The target was the ATP-dependent Clp protease adaptor ClpS from Bacteroidota.

Target sequence: MNTTEPYKAESEEADLLVADGNRYQLVVWNDEVNTFQWVIETLIEVCGHTPEQAEQSAMIIHTKGKYAVKEGAYNVLKSMRDTIVERGINATIEELSEK

Starting antibody Fv (all chains numbered sequentially): VH: EVQLVQSGAEVKKPGSSVKVSCKASGGTFRDLMISWVRQAPGQGLEWMGVILPGYGITNYAQKFQGRVTITADESTSTAYMELSSLRSEDTAVYYCAREVTVVNPDDSWGQGTLVTVSS VL: NFMLTQPHSVSESPGKTVTISCTRSSGSIREMFVQWYQQRPGSAPTTVIYEDNKRISGVPDRFSGSIDSSSNSASLTISGLKTEDEADYYCQSTDTSVMDDVFGGGTKLTVL

A model of the two together, with the target as the first chain:
Amino acid sequence: MNTTEPYKAESEEADLLVADGNRYQLVVWNDEVNTFQWVIETLIEVCGHTPEQAEQSAMIIHTKGKYAVKEGAYNVLKSMRDTIVERGINATIEELSEK
Amino acid sequence: EVQLVQSGAEVKKPGSSVKVSCKASGGTFRDLMISWVRQAPGQGLEWMGVILPGYGITNYAQKFQGRVTITADESTSTAYMELSSLRSEDTAVYYCAREVTVVNPDDSWGQGTLVTVSS
Amino acid sequence: NFMLTQPHSVSESPGKTVTISCTRSSGSIREMFVQWYQQRPGSAPTTVIYEDNKRISGVPDRFSGSIDSSSNSASLTISGLKTEDEADYYCQSTDTSVMDDVFGGGTKLTVL
Repeated sequence: MNTTEPYKAESEEADLLVADGNRYQLVVWNDEVNTFQWVIETLIEVCGHTPEQAEQSAMIIHTKGKYAVKEGAYNVLKSMRDTIVERGINATIEELSEK
Repeated sequence: EVQLVQSGAEVKKPGSSVKVSCKASGGTFRDLMISWVRQAPGQGLEWMGVILPGYGITNYAQKFQGRVTITADESTSTAYMELSSLRSEDTAVYYCAREVTVVNPDDSWGQGTLVTVSS
Repeated sequence: NFMLTQPHSVSESPGKTVTISCTRSSGSIREMFVQWYQQRPGSAPTTVIYEDNKRISGVPDRFSGSIDSSSNSASLTISGLKTEDEADYYCQSTDTSVMDDVFGGGTKLTVL
């Protein structure tokens, strides 16, 4: 079920950590299923948002369709992303662009 | 399906306030997200703010903080935008519009309300 | 704070293809979704593209939206131009540093 290519995934992850440092964003996406409050609770519990940050983030997600809720190293964000997805919320890790 | 109908044109003096209404029909009002956008004569579009009626949450453009108030009345399915301390540069057509997202993929814009501010 | 820059005007003949650009001045264009609006003279705007590349119901598939990270821009492409496409077109995105929606300055499309 989990990881289909452990050697390749492990190698690519190590290369990303060496090459880029904190150059990733955790993006949360709007959907039809998750309530405003559930998104708020998840951002507080998983991403460490203050209640005020979580409410503002949830508002942006609901009104604008997505929001980058955290920046950081790939491994740190992967842990958060996996937990958010387990809660039924759509989340991805995206590489930052320097433009 | 969702239709937005705005109140009629207004002529105002500098220093006064205007309140424009936006009545929604054909949908579930509490599920809508309604933005306000204005357009001065011959100019582009300028965002003013948004309201989420079901949550009672608003967000205002920084330019209008302190002068704009956006409200909603669920019993009449009507959103309101009030702009205070009017100046001549506030002369514009004011639109309400439904926010479009993957959750709400349908577009709807009000017909626009001309507000003229003149002495 | 960023600006979205659009060409002031573009023109092209019926049946041809036009592309209207929307360049973000700072920060990544991919940070937030881009919308495109059409406004015919004397009319309210209507949304044609949302979430970068999704068409509103009823918008013909000859309208398409795209994002180019290398130029930090969004584009609206209209193929098979018709005279009815003559309008002003606006891009829009969100500035999350101040939580404002930002519109481009608009592009007047003329179909000759």

Every structure and binding outcome came from computed predictions of the interface, not from measurement.

Carrying VL S26T, the binder was predicted to be no different from the starting design, which remained the template. Neither serine nor threonine at this CDR-L1 position made a lasting contact with ClpS.

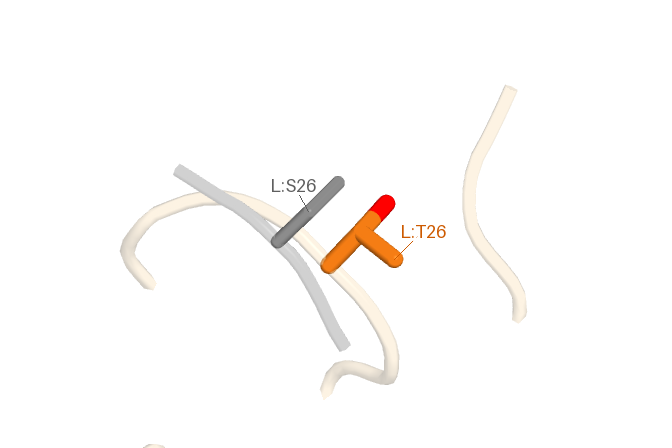
VL S26T is shown with the old side chain in gray and the new in orange; target residues, blue in other close-ups, are too distant to be drawn. Throughout, dashed lines are the polar contacts of just the one model drawn; the text counts only contacts that most of the models share.

Taken on its own, VH I57L appeared to favor modelled binding and entered the template. In CDR-H2, isoleucine lay against the helical target residues F36 and M59; leucine kept both and also reached target E55. Moving the branch point outward probably let an equally hydrophobic side chain fit this surface better.

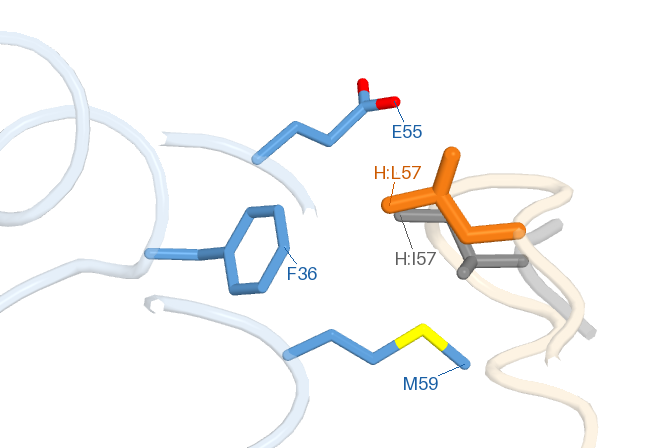
VH I57L is shown with target F36, E55 and M59.

For VL S28M, the prediction was essentially unchanged binding, and the template was kept. The CDR-L1 serine hydrogen-bonded to target S97, whereas methionine rested against target L96 and S97, apparently an even exchange.

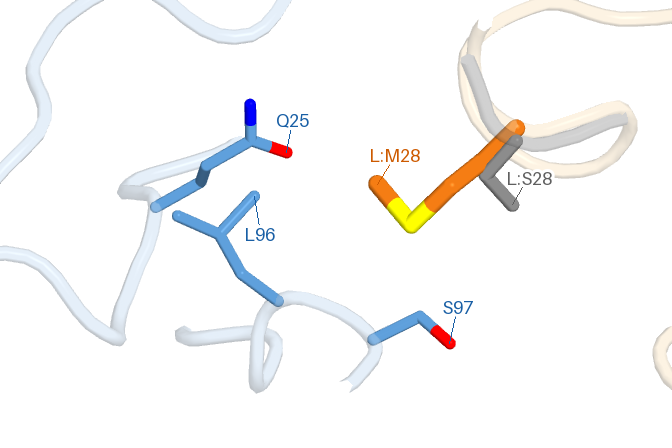
VL S28M is shown with target Q25, L96 and S97.

As far as predicted binding went, VH Y55F/V102S was beneficial and became the template. Either ring at CDR-H2 position 55 lay against target F36. In CDR-H3, serine gave up valine's marginal contact with target N30, which neighboring VH V103 now engaged, while VL D101 lost packing against target K64 but kept its salt bridge. Removing a hydroxyl beside a nonpolar patch may have helped, as may a resettled CDR-H3, but neither substitution was tested alone.

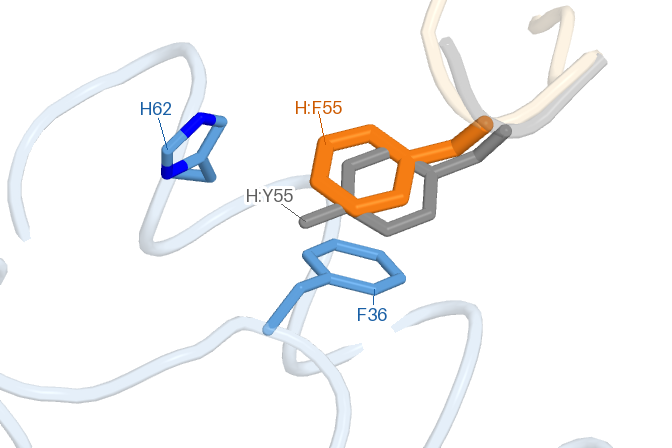
VH Y55F is shown with target F36 and H62.

For VH V103P/VL D101K, the computed result was a large loss of binding relative to the template. The valine had covered the target loop at N30, D31 and E32, and the CDR-L3 aspartate had paired with target K64. The variant could not be placed reliably, so its contacts were unknown. Repulsion between lysines and a proline-constrained CDR-H3 were both plausible causes.

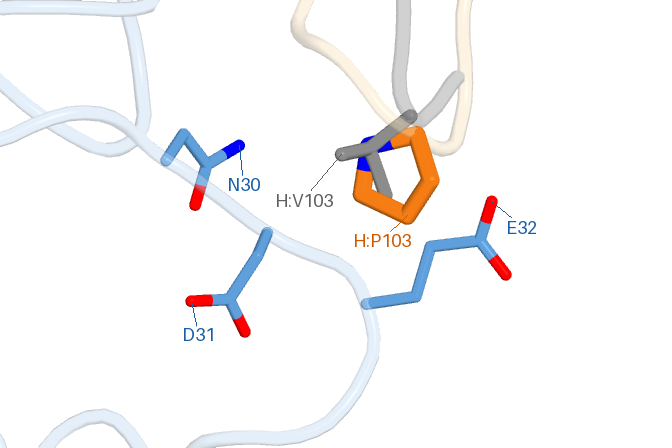
VH V103P is shown with target N30, D31 and E32.

With VH L52I/L57R, the Fv was expected to bind more weakly than the template. Isoleucine at CDR-H2 position 52 preserved the contacts with target M59 and T63. Arginine formed a salt bridge with target E55 and still met M59, but no longer met F36. The new charge pair may not have repaid the lost hydrophobic packing, although the isoleucine could also have contributed.

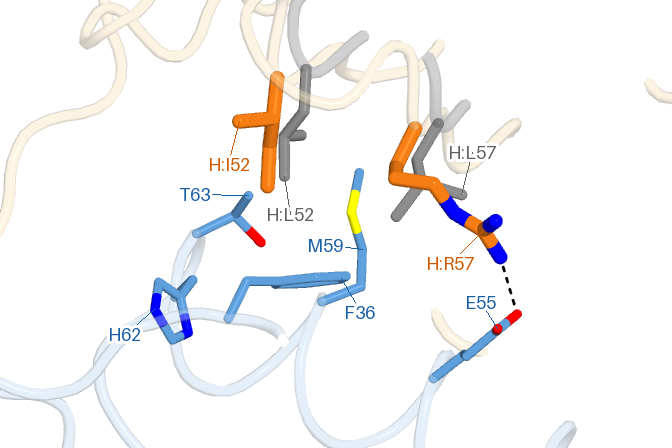
VH L52I/L57R is shown with target F36, E55, M59, H62 and T63.

Taken together, VH T101V/VL E51D appeared to disfavor modelled binding strongly. The CDR-H3 threonine had skimmed target N30 and H62 through G65, whereas valine settled against T63. In CDR-L2, the shorter aspartate lost a faint contact with target G65. VH F55 and VL T94 gained packing on target M59 and K64, respectively, but VH M33 lost target H62, and VH L52 lost target M59 and T63. This suggested a disturbed fit along the helix, attributable to neither substitution separately.

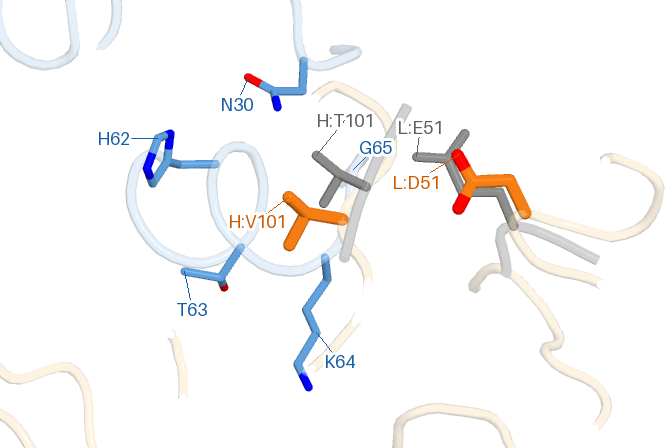
VH T101V/VL E51D is shown with target N30, H62, T63, K64 and G65.

The prediction for VH E99P/V103N was reduced binding. Proline removed the CDR-H3 salt bridge to target K64 and only grazed T63. Asparagine hydrogen-bonded to target N30 and retained E32, but lacked valine's contact with D31. Although VL T94 and D101 gained packing against target K64, the lost charge pair probably mattered; its effect could not be separated from the change at VH 103.

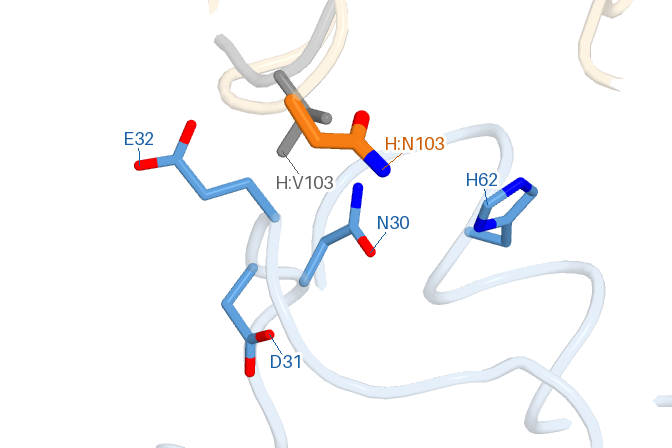
VH V103N is shown with target N30, D31, E32 and H62.

In terms of predicted binding, VL F33E was highly detrimental. The CDR-L1 phenylalanine had rested on target W29, G65 and K66, and no dependable arrangement emerged for the glutamate variant. Despite the nearby lysine, a carboxylate was presumably a poor replacement for a broad nonpolar ring.

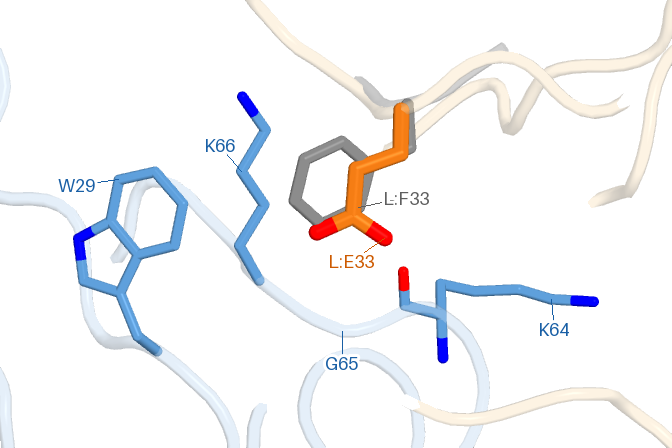
VL F33E, laid onto the template's pose, is shown with target W29, K64, G65 and K66.

Binding computed for VH V103W fell far below that of the template. Tryptophan retained target D31 and E32 but exchanged N30 for H62, and the binder shifted. VH M33 lost target H62 and VH L57 lost target F36 and E55, while VL T94 gained target K64. The indole was probably too bulky for the space that valine occupied.

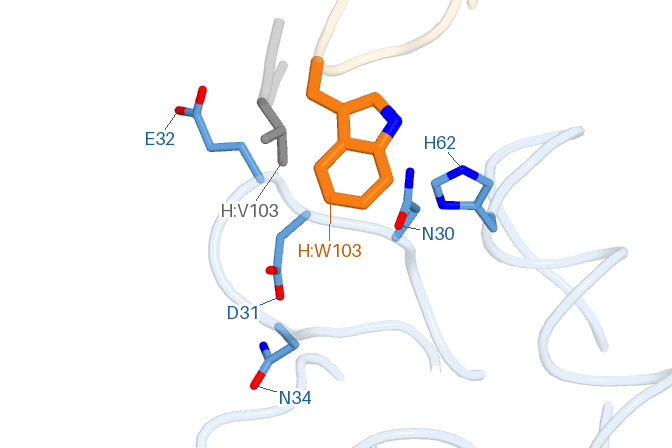
VH V103W is shown with target N30, D31, E32, N34 and H62.

Carrying VH M33E, the binder was predicted to be about as strong as the template, so methionine stayed. Both CDR-H1 side chains lay against target H62 and T63, and glutamate added a hydrogen bond to the histidine. The cost of partly burying a charge may have offset that bond.

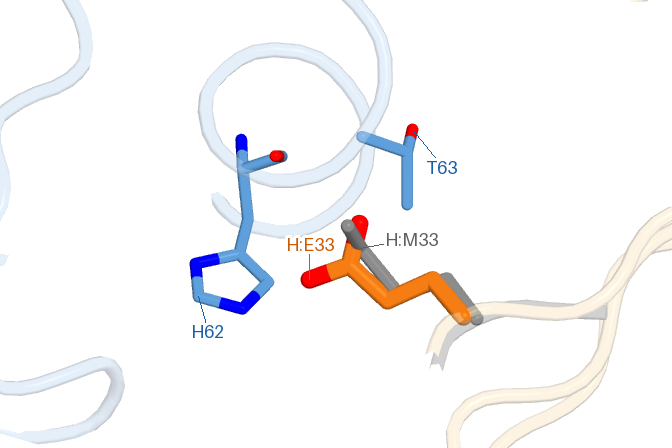
VH M33E is shown with target H62 and T63.

On its own, VL T94F appeared to favor modelled binding and was carried forward. The CDR-L3 threonine had scarcely reached target K64, whereas phenylalanine packed against both I60 and K64. The ring probably filled spare room beside the isoleucine and the lysine's aliphatic stem, outweighing a lost contact between VL M32 and target K66.

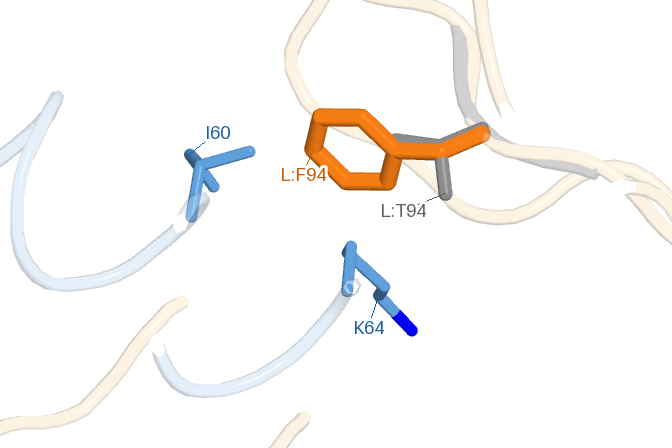
VL T94F is shown with target I60 and K64.

VL M99L was predicted to do little to binding and was not retained. Leucine at this CDR-L3 position kept methionine's contacts with target Q56 and I60 but not Y67, suggesting that the longer reach was dispensable.

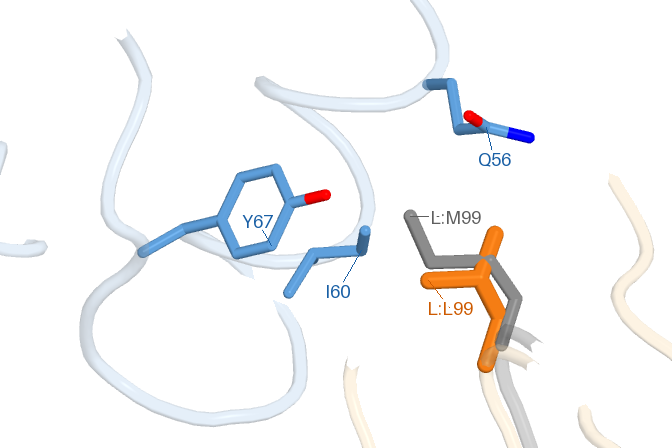
VL M99L is shown with target Q56, I60 and Y67.

For expected binding, VH V50L/VL F33Q was detrimental. In CDR-H2, leucine replaced a glancing contact with target M59 by packing against T63. Glutamine, however, only brushed target W29, K64, G65 and K66. Loss of the ring was the likelier cause, given the earlier glutamate variant, although the leucine was never tested alone.

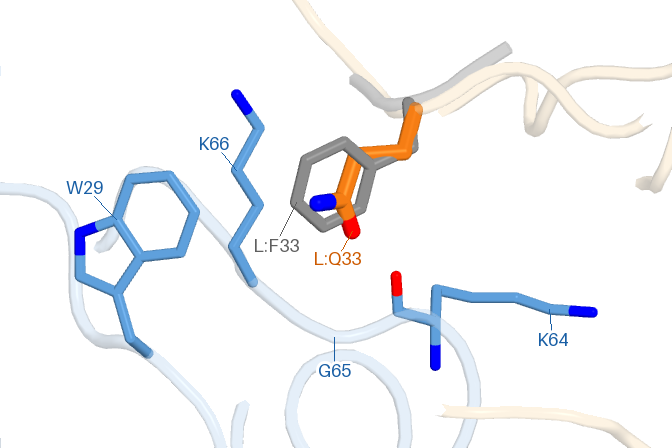
VL F33Q is shown with target W29, K64, G65 and K66.

For VL F33V, the computed result was a large loss relative to the template. Valine held on to target K66 but not W29 or G65. Hydrophobicity alone thus seemed insufficient without the reach and flat face of phenylalanine.

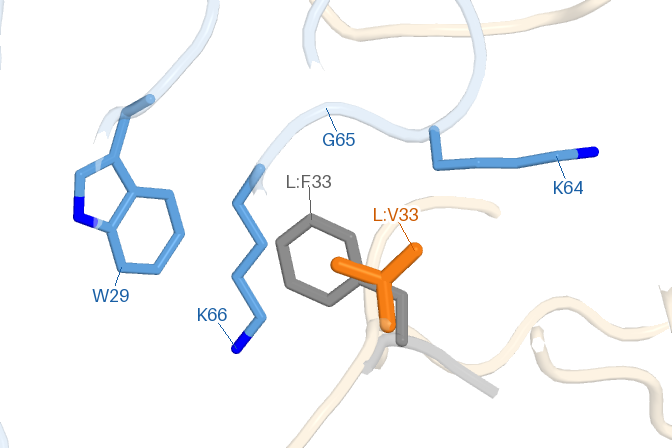
VL F33V is shown with target W29, K64, G65 and K66.

With VL G27Q, the Fv was predicted to bind much like the template, which was kept. The CDR-L1 glycine had lightly touched target K99, and glutamine made no persistent contact, consistent with a peripheral position.

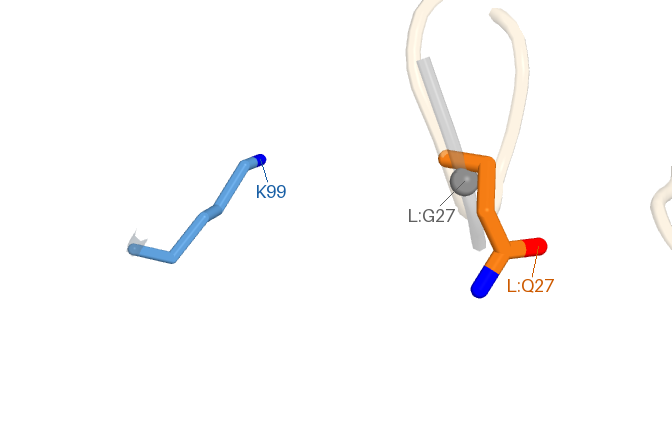
VL G27Q is shown with target K99.

The best design carried VH Y55F/I57L/V102S and VL T94F. Its interface was modelled with confidence, and it was predicted to bind far better than the starting design.

Final sequence: VH: EVQLVQSGAEVKKPGSSVKVSCKASGGTFRDLMISWVRQAPGQGLEWMGVILPGFGLTNYAQKFQGRVTITADESTSTAYMELSSLRSEDTAVYYCAREVTSVNPDDSWGQGTLVTVSS VL: NFMLTQPHSVSESPGKTVTISCTRSSGSIREMFVQWYQQRPGSAPTTVIYEDNKRISGVPDRFSGSIDSSSNSASLTISGLKTEDEADYYCQSFDTSVMDDVFGGGTKLTVL

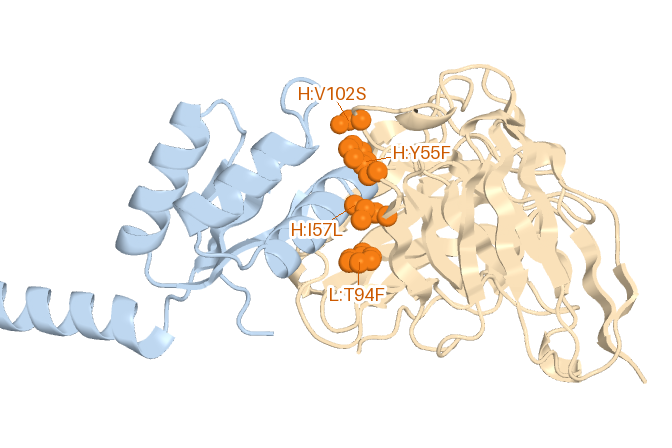
The final complex is shown with the target in pale blue, the binder in pale orange and side chains that differ from the start as orange spheres.

Overall, the predictions favored well-fitted nonpolar side chains around a charged anchor. VL F33 covered target W29, G65 and K66, and every variant lacking that ring fared worse. VL F94 supplied a ring against target I60 and K64, while VH L52, F55 and L57 together covered target F36, M59 and T63. Acidic VH E99 and VL D101 paired with target K64, and compact VH V103 suited the target loop from N30 to E32. VH 33 and VL 26, 27, 28 and 99 tolerated the substitutions tried. The predictions argued against a bulky residue at VH 103 and, on the evidence of paired substitutions only, against removing either acidic partner of target K64, placing arginine at VH 57, or combining VH T101V with VL E51D.